Side-chain replacements in a nanobody against a bacterial glutaredoxin

The site on this glutaredoxin, from a Spirochaetales bacterium, posed a mixed chemical problem: a binder had to cover aromatic and aliphatic side chains while accommodating positive charges and exposed loop backbone. Every structure and binding outcome described here was computed, and none was measured.

Target sequence: MFEQVEFTAVPGTKTEHDIAILALSTCGFCKRGMEFLQAQHFAYRFIYLDLIPPELKQKVKEEFKAKFQSSLSYPALVLDRQKMTIGFIKRQWEELLGISTEEIPEVLPSDGTEVD

Starting nanobody (VHH): QVQLQESGGGLVQAGGSLRLSCAASGTISSNDQMGWYRQAPGKERELVAGITGGNNTDYADSVKSRFTISRDNAKNTVYLQMNSLKPEDTAVYYCAAIIISDDDKEYWGQGTQVTVSS

The two are predicted to dock like this:
């Protein structure tokens, strides 16, 4: 999937997953998403689709739509070539990546009660 | 094909509020991305708030809970409600859009100055 284009690899200590980011070089959401991955120590790869030949960009958009039945928008996180999410929405990225979506301090045993 | 026009900037005292508007000419679909960026003197332009398809929003940590982005599709307008303003919020604020149907082209407004005095 996306074999016709060259991604830029970013190292990280968490290498269990193939994390591919489809991005635009001027997209602030894309930068925020990649900063989140770096802060979480994930290895990932990204491509700026605005910086490659238009015919290759179009092929990527077509493959994305064929695989996921959704139009590409940015950033797109593709996990293990099988799952995806569009837009940088921190909670959705945490869920997809298997990260805890709550700050649950293991040293605080009595925080199970909510007051509204 | 899309033109963006910001309004609503100005001078405000710390703790005050402003509402920025970005009126778009041309078609903006719910799948297009829109956002507000700011640039203070001597600093890089940074994303402040964005809205992606389906009204999903995101915010810079420095403005979270104080700023709210919203869309009015009937008026083809994006808003930034800025509350509890601080002097460090002083910047030129730019509206930007990424138009998926126009080959992901990025459009920018000309900017509106926000100045927060202490």
């Amino acid at each position: 999937m996306f074999e016709q284009v060259e991604f830029t690899a970013v190292p990280g200590t968490k290498t269990e997953h193939d994390i591919a980011i489809l991005a635009l070089s001027t997209c602030g959401f894309c930068k925020r998403g990649m900063e989140f991955l770096q802060a979480q120590h994930f290895a990932y790869r990204f491509i700026y689709l605005d910086l490659i030949p238009p015919e290759l960009k179009q092929k990527v958009k077509e493959e994305f739509k064929a695989k996921f039945q959704s139009s590409l928008s940015y950033p797109a996180l593709v996990l293990d070539r099988q799952k995806m999410t569009i837009g940088f929405i921190k909670r959705q990225w945490e869920e997809l990546l298997g990260i805890s979506t709550e700050e649950i301090p293991e040293v605080l045993p009595s925080d199970g009660t909510e007051v509204d | 094909q899309v033109q963006l026009q910001e309004s609503g900037g100005g001078l405000v005292q710390a703790g005050g509020s402003l509402r920025l508007s970005c009126a778009a000419s041309g078609t903006i679909s719910s799948n297009d991305q829109m956002g507000w960026y700011r640039q203070a003197p001597g600093k890089e332009r940074e994303l402040v708030a964005g809205i992606t398809g389906g009204n999903n929003t995101d915010y810079a940590d420095s403005v979270k809970s104080r700023f709210t982005i919203s869309r009015d599709n009937a008026k083809n307008t994006v808003y930034l409600q800025m509350n509890s303003l601080k002097p460090e919020d002083t910047a030129v604020y730019y509206c930007a859009a990424i138009i998926i149907s126009d080959d992901d082209k990025e459009y920018w407004g000309q900017g509106t100055q926000v100045t927060v005095s202490s």

Numbering is sequential along each chain rather than by an antibody scheme, and residues are the binder's unless marked as the target's. In the starting model, framework Y37 and L47 lay against target G28, CDR1 reached target S73 and Y74, CDR2 met target F29, R32 and I89, and CDR3 stretched from target L24 and C27 to target K57 and K61.

1. I98L and E106L altered CDR3, where I98 had rested on target L24 and C27 and E106 had grazed target T26. Benchmarked against the starting design, the variant ranked higher for predicted binding, and both replacements were carried forward. In a shifted pose, L98 kept its partners and L106 settled against target T26. The S101 backbone gained a hydrogen bond to target K61, while D103 lost its salt bridge to target K57. Leucine may have suited the uncharged threonine better than glutamate did, although neither replacement was tested alone.

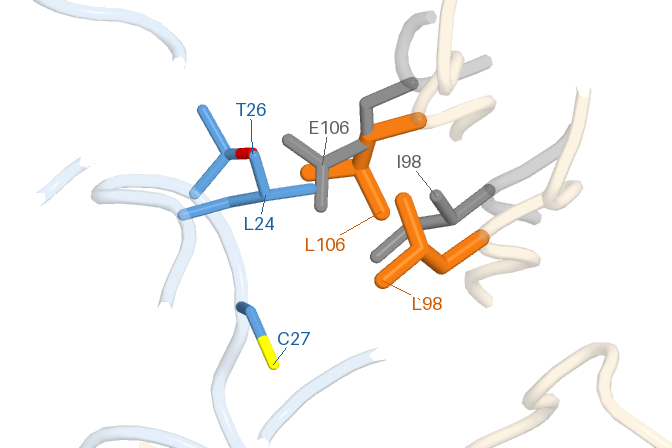
I98L and E106L beside target L24, T26 and C27, with old side chains in gray, new ones in orange and target residues in blue. Each close-up shows one of several predicted models, with close polar atoms joined by dashes; only those that persist from model to model count as bonds in the text.

2. Q33K, L98F, I100N and D104L were combined. Q33 had touched target F29 and hydrogen-bonded to the target Y74 backbone, L98 had met target L24 and C27, and I100 target Y74. D104 had formed salt bridges with target K57 and K61 and a hydrogen bond to target Y74. The result was a large loss of predicted affinity. No reliable pose emerged, but removing an acid and adding a lysine plausibly suited this basic site poorly.

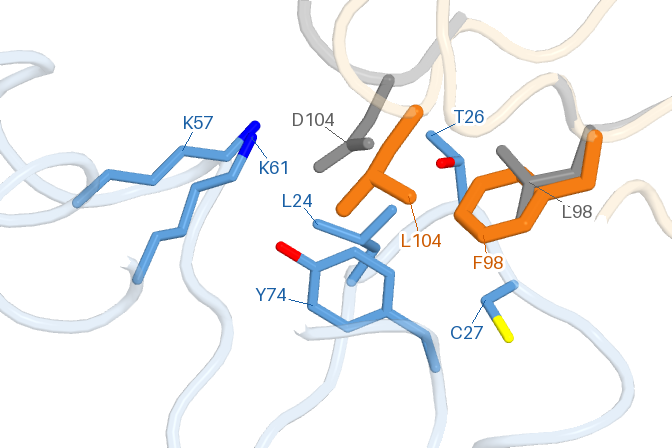
D104L and L98F overlaid on the earlier pose, with target L24, C27, K57, K61 and Y74.

3. I51L and T52I changed CDR2, where I51 had only brushed target F29 and T52 had lacked a stable contact. This binder was expected to bind about as avidly as the best design so far and was not kept. L51 remained peripheral, and I52 leaned on the target F29 ring without evident benefit.

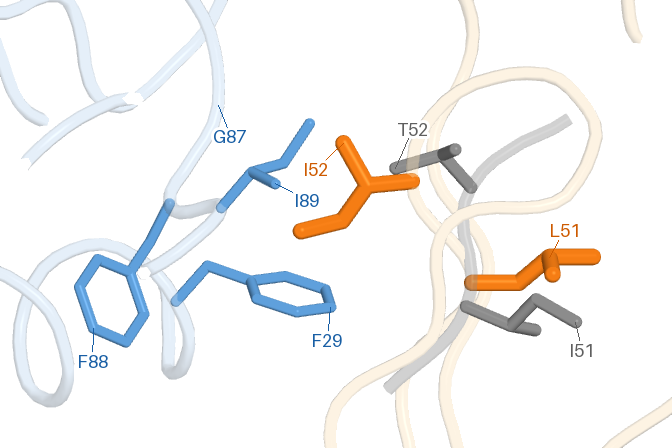
T52I and I51L near target F29, G87, F88 and I89.

4. Q33Y and I100T replaced two neighbours of target Y74, the glutamine bonded to its backbone and the isoleucine lying against it. Predicted engagement of the target waned sharply. The variant could not be placed with confidence; a bulky ring at 33 or reduced nonpolar surface at 100 may have contributed.

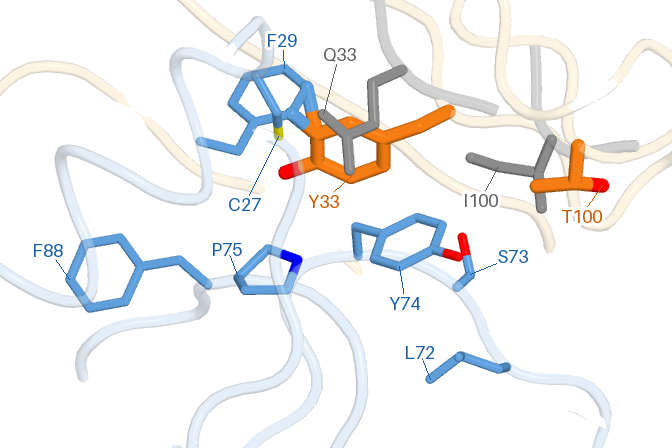
Q33Y and I100T with target F29, S73 and Y74.

5. Y59F, S101E, D104E and L106Y were made together. The backbones of Y59 and S101 had bonded to target R32 and K61 respectively, D104 had bridged target K57 and K61, and L106 had covered target T26. Against the best design so far, the variant ranked far lower for predicted binding. Its pose was uncertain. Conserving the charge at 104 was not enough in this combination, perhaps because glutamate reaches farther than aspartate.

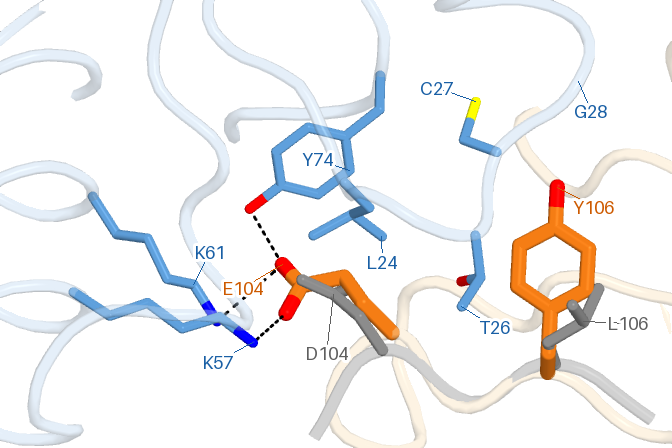
D104E and L106Y with target T26, K57, K61 and Y74.

6. G50R and D58F enlarged two CDR2 residues. G50 had lain just within reach of target F29, while D58 had contacted target F29 and F88 and paired with target R32. The binder was expected to bind far less avidly than the best design so far. No dependable geometry was found. Arginine may have crowded the space left by glycine, and both replacements made the binder more positive near a target arginine.

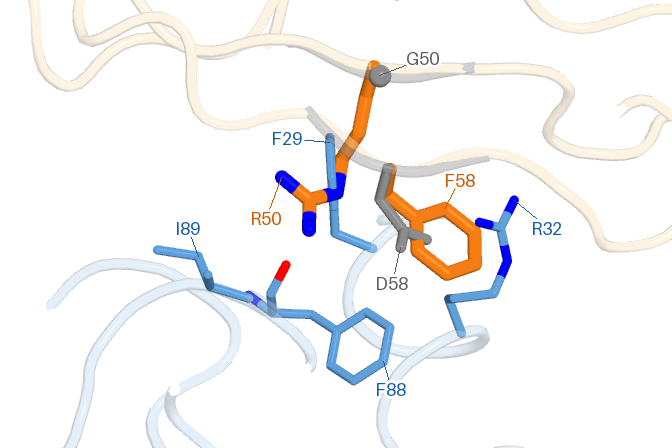
D58F and G50R overlaid on the earlier pose, with target F29, R32, F88 and I89.

7. I51L was paired with N56F; I51 had skimmed target F29, and N56 had rested on target I89. Modelled engagement persisted essentially unchanged, and the variant was set aside. Both new residues kept the old contacts, suggesting that a larger hydrophobic group beside target I89 offered little.

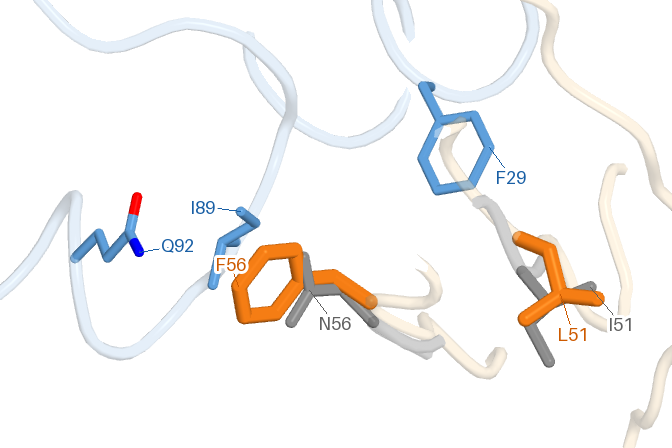
N56F and I51L with target F29, I89 and Q92.

8. D104Y alone replaced the aspartate that had sat against target L24 and Y74, hydrogen-bonded to that tyrosine and paired with target K57 and K61. Compared with the best design so far, it ranked far lower for computed binding. Although no trustworthy pose resulted, the loss could be assigned to this position. A large neutral ring probably could not substitute for a compact carboxylate between two lysines.

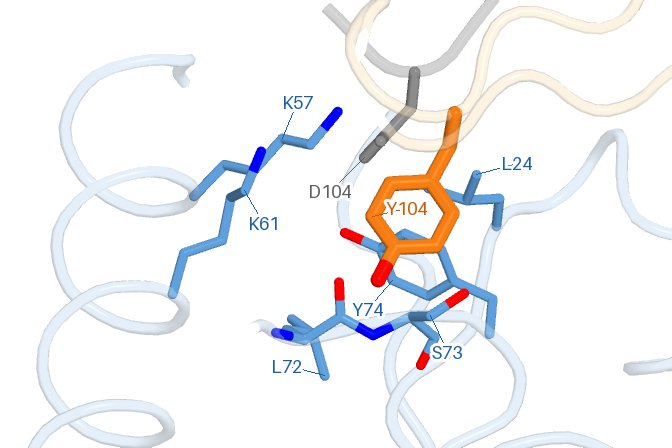
D104Y overlaid on the earlier pose, with target L24, K57, K61 and Y74.

9. N56V, Y59A, I100V and S101D changed residues that had contacted target I89, R32, Y74 and K61, respectively. Predicted affinity was near parity, and none was retained. The pose moved: V100 met target S73, the other three contacts faded, D58 lost its salt bridge and L98 left target C27. New contacts from N31, N55 and T57 to target S73, I89 and F88 may have compensated.

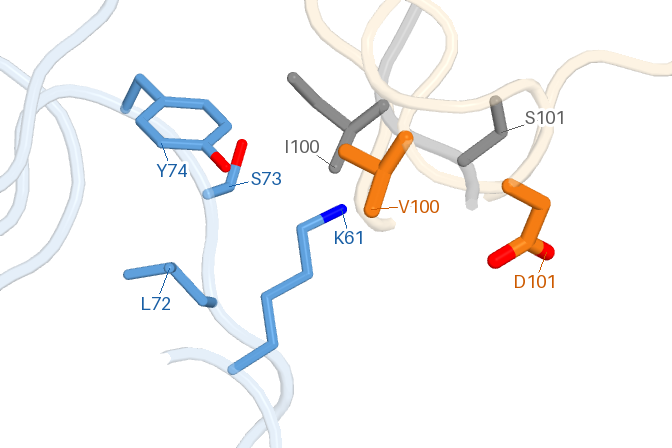
I100V and S101D with target K61, L72, S73 and Y74.

10. Y59D, L98T, I100F and D103I were combined. Y59 had bonded through its backbone to target R32, L98 had touched target L24 and C27, I100 had touched target Y74, and D103 had grazed target K57. The binder was predicted to bind much less avidly than the best design so far. Its placement was unresolved, leaving a smaller, more polar residue at 98 as only one possible cause.

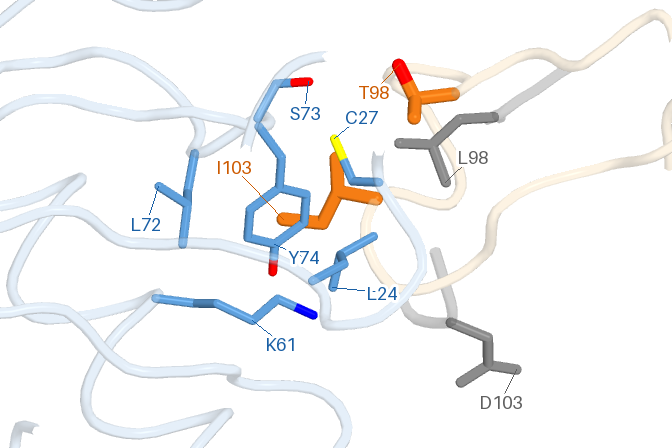
L98T and D103I with target L24, C27, K61 and Y74.

11. I100L and L106D altered the aliphatic contacts with target Y74 and T26. Computed engagement waned markedly. L100 lay against target S73 instead, D106 still reached target T26, and S101 lost its backbone bond to target K61. Burying an unpaired acid at 106 may have been costly, consistent with variant 1, though I100L could have shared responsibility.

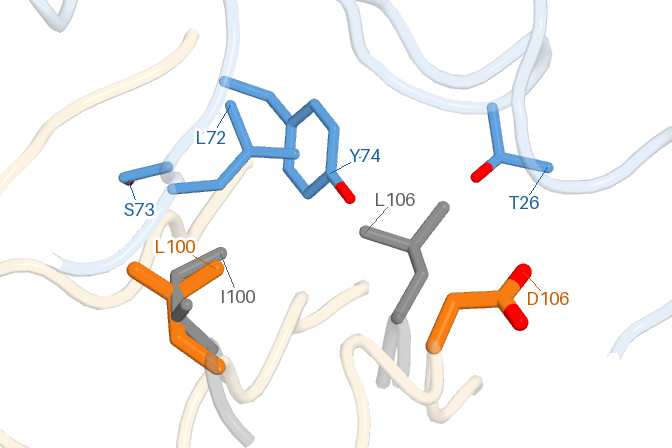
I100L and L106D with target T26, L72, S73 and Y74.

12. S101W and D104W put tryptophans where the S101 backbone had bonded to target K61 and D104 had held target K57, K61 and Y74. The variant ranked far below the best design so far for predicted binding. It gave no credible pose. As in variant 8, losing the carboxylate was a likely cause, possibly compounded by bulk.

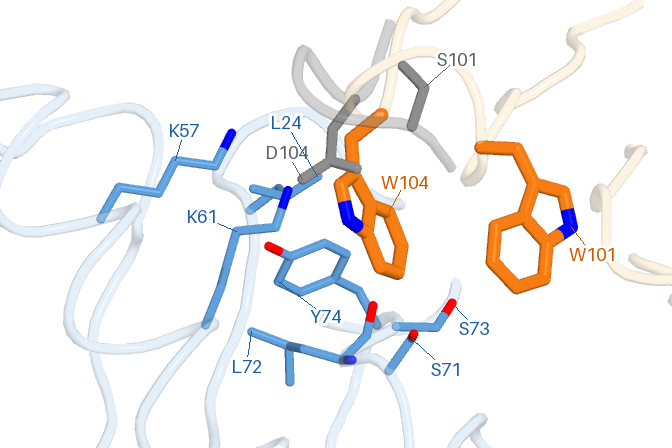
D104W and S101W overlaid on the earlier pose, with target K57, K61 and Y74.

13. Q33Y, I51F, L98I and S101W were introduced together. Q33 had contacted target F29 and Y74, I51 had brushed target F29, L98 had met target L24 and C27, and S101 had bonded to target K61. A large predicted affinity loss followed. In a shifted pose, W101 had no lasting contact, but the other three kept their partners, including the backbone hydrogen bond to target Y74. T52 and D103 even gained polar interactions, so the contacts did not readily explain the result.

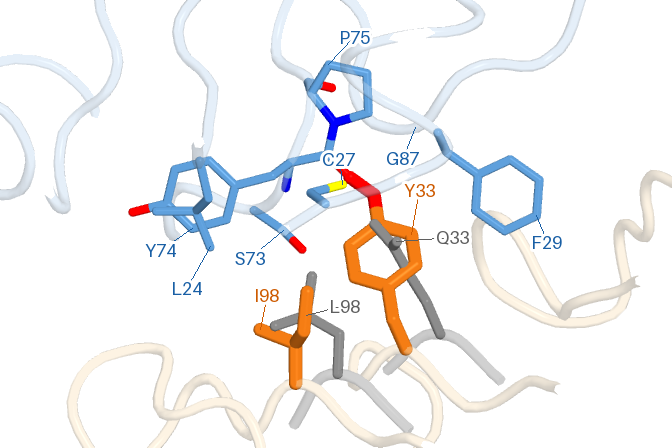
Q33Y and L98I with target L24, C27, F29 and Y74.

14. N31A, N56S, D58Q and D102N spanned all three CDRs. N31 had grazed target S73, N56 had touched target I89, D58 had paired with target R32, and the D102 backbone had bonded to target K61. The binder was expected to bind far less avidly than the best design so far. A31 gained a backbone bond to target S73 and S56 kept its contact, but binder Q58 lost target R32 and N102 lost target K61. Removing two acids near a basic surface probably mattered, although variant 9 had tolerated losing the D58 salt bridge.

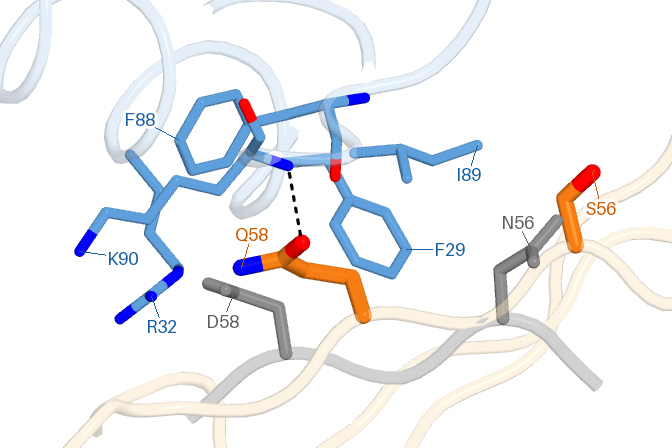
D58Q and N56S with target F29, R32, F88 and I89.

15. Q33E alone exchanged an amide for a similarly sized acid where Q33 had touched target F29 and bonded to the target Y74 backbone. Predicted engagement waned. E33 stayed against target F29 but bonded to the target G28 backbone instead. Unlike glutamine, charged glutamate cannot donate a hydrogen bond and is costly to bury, which may explain the decline.

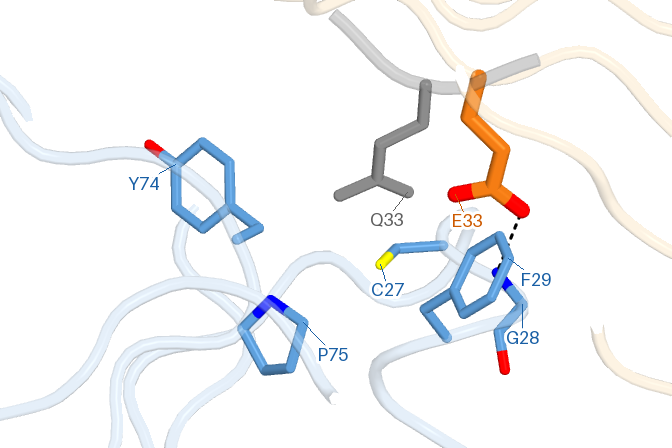
Q33E with target G28, F29 and Y74.

16. I51L and T52I were combined with I100N and S101G. I51 had skimmed target F29, T52 had lacked a steady partner, I100 had rested on target Y74, and S101 had bonded to target K61. Benchmarked against the best design so far, the variant ranked far higher for predicted binding, and all four replacements were carried forward. The pose shifted, with I52 against target F29 and I89, N100 against target S73, and L51 and G101 making only glancing contact. L98 moved from target L24 and C27 to target Y74, D104 traded packing on target L24 for target K61, and L106 reached target C27. Since the CDR2 pair had been neutral in variant 3, the CDR3 pair apparently contributed, alone or in concert with it. Glycine's flexibility may have let the loop reseat.

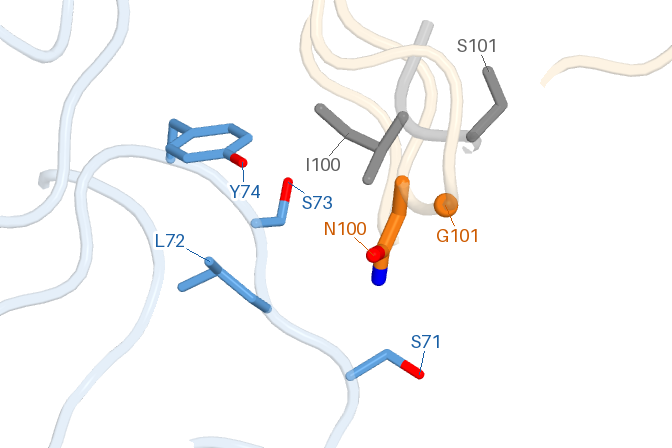
I100N and S101G with target S71, L72, S73 and Y74.

17. N31I replaced a CDR1 asparagine that had made no persistent target contact in the new pose. The variant gave a predicted affinity gain and became the best design so far. I31 made no steady contact either. Neighbouring D32 gained a hydrogen bond to target S73, while I52 left target I89 and L106 left target T26. The benefit was presumably indirect, perhaps through the shape of CDR1.

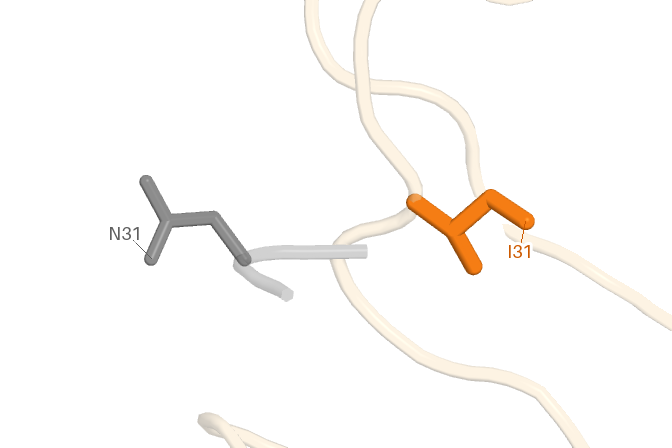
N31I, with the earlier binder overlaid on the variant's pose and no target residue near enough to draw.

18. I52Q placed an amide where isoleucine had lain against target F29 and G87. The binder was expected to bind about as avidly as the best design so far, and I52 stayed. Q52 kept both contacts and hydrogen-bonded to the backbones of target Y74 and F88. N56 also bonded to the target F88 backbone, and D102 paired with target K61. The cost of stripping water from these polar groups may have cancelled the added bonds.

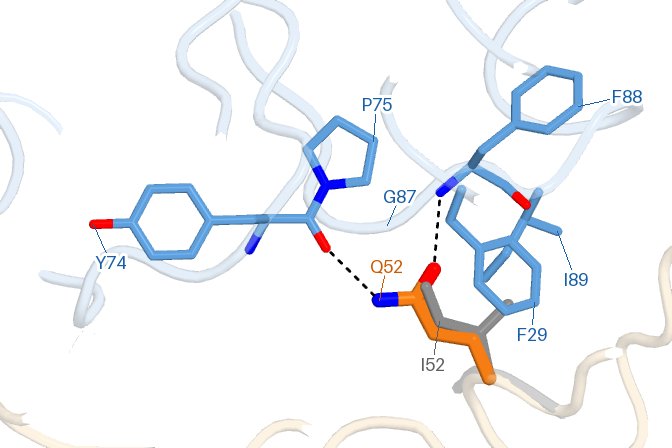
I52Q with target F29, Y74, G87 and F88.

19. D58Y and L98F introduced rings where D58 had touched target F29 and paired with target R32, and L98 had leaned on target Y74. Modelled engagement fell steeply. No pose was secure enough to interpret; crowding at either position or the lost negative charge could have been responsible.

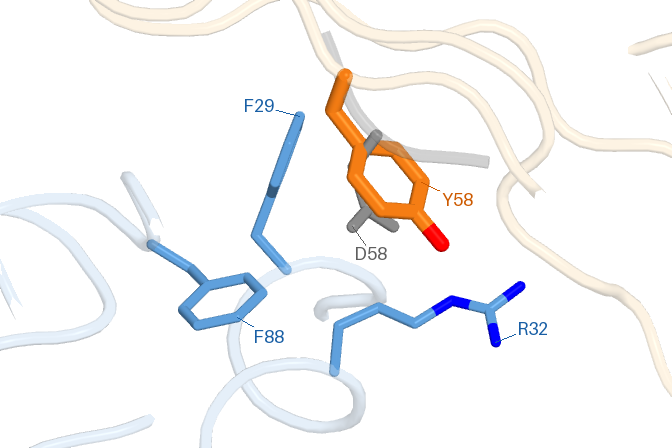
D58Y with target F29, R32 and F88.

The best design overall was variant 17, carrying N31I, I51L, T52I, I98L, I100N, S101G and E106L. It ranked far above the start for predicted binding, and its interface was modelled with confidence.

Final sequence: QVQLQESGGGLVQAGGSLRLSCAASGTISSIDQMGWYRQAPGKERELVAGLIGGNNTDYADSVKSRFTISRDNAKNTVYLQMNSLKPEDTAVYYCAALINGDDDKLYWGQGTQVTVSS

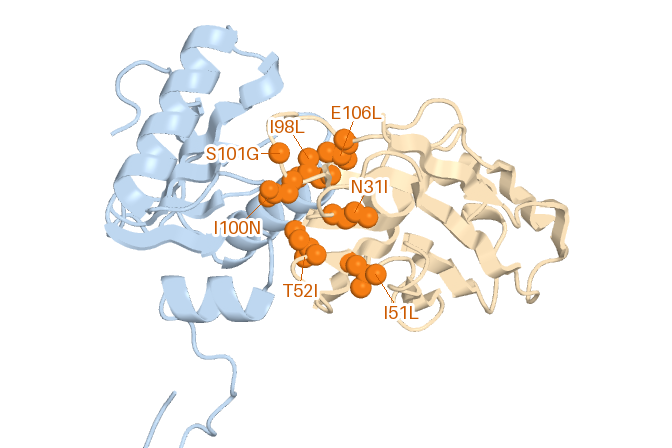
The final complex, with the target in pale blue, the binder in pale orange and side chains that differ from the start as orange spheres.

The predictions favored a binder with compact polar anchors and aliphatic packing around them. Single replacements supported two anchors: aspartate at 104, facing target K57, K61 and Y74, and neutral glutamine at 33, facing the target Y74 backbone. Aspartate at 58, beside target R32, also appeared preferred, though it was never changed alone. Leucines at 98 and 106 covered target Y74 and C27, while the unvaried Y37 and L47 lay against the helix bearing target G28. Position 52 accepted isoleucine or glutamine against target F29. Asparagine at 100 and glycine at 101 were favored as part of a combination, and isoleucine at 31 without direct contact.

The predictions argued against removing the acid at 104 or placing a charge at 33. Less directly, they disfavored an acid at 106, arginine at 50, and aromatic rings at 33, 58, 98 or 101. Additional contacts did not by themselves ensure stronger predicted binding.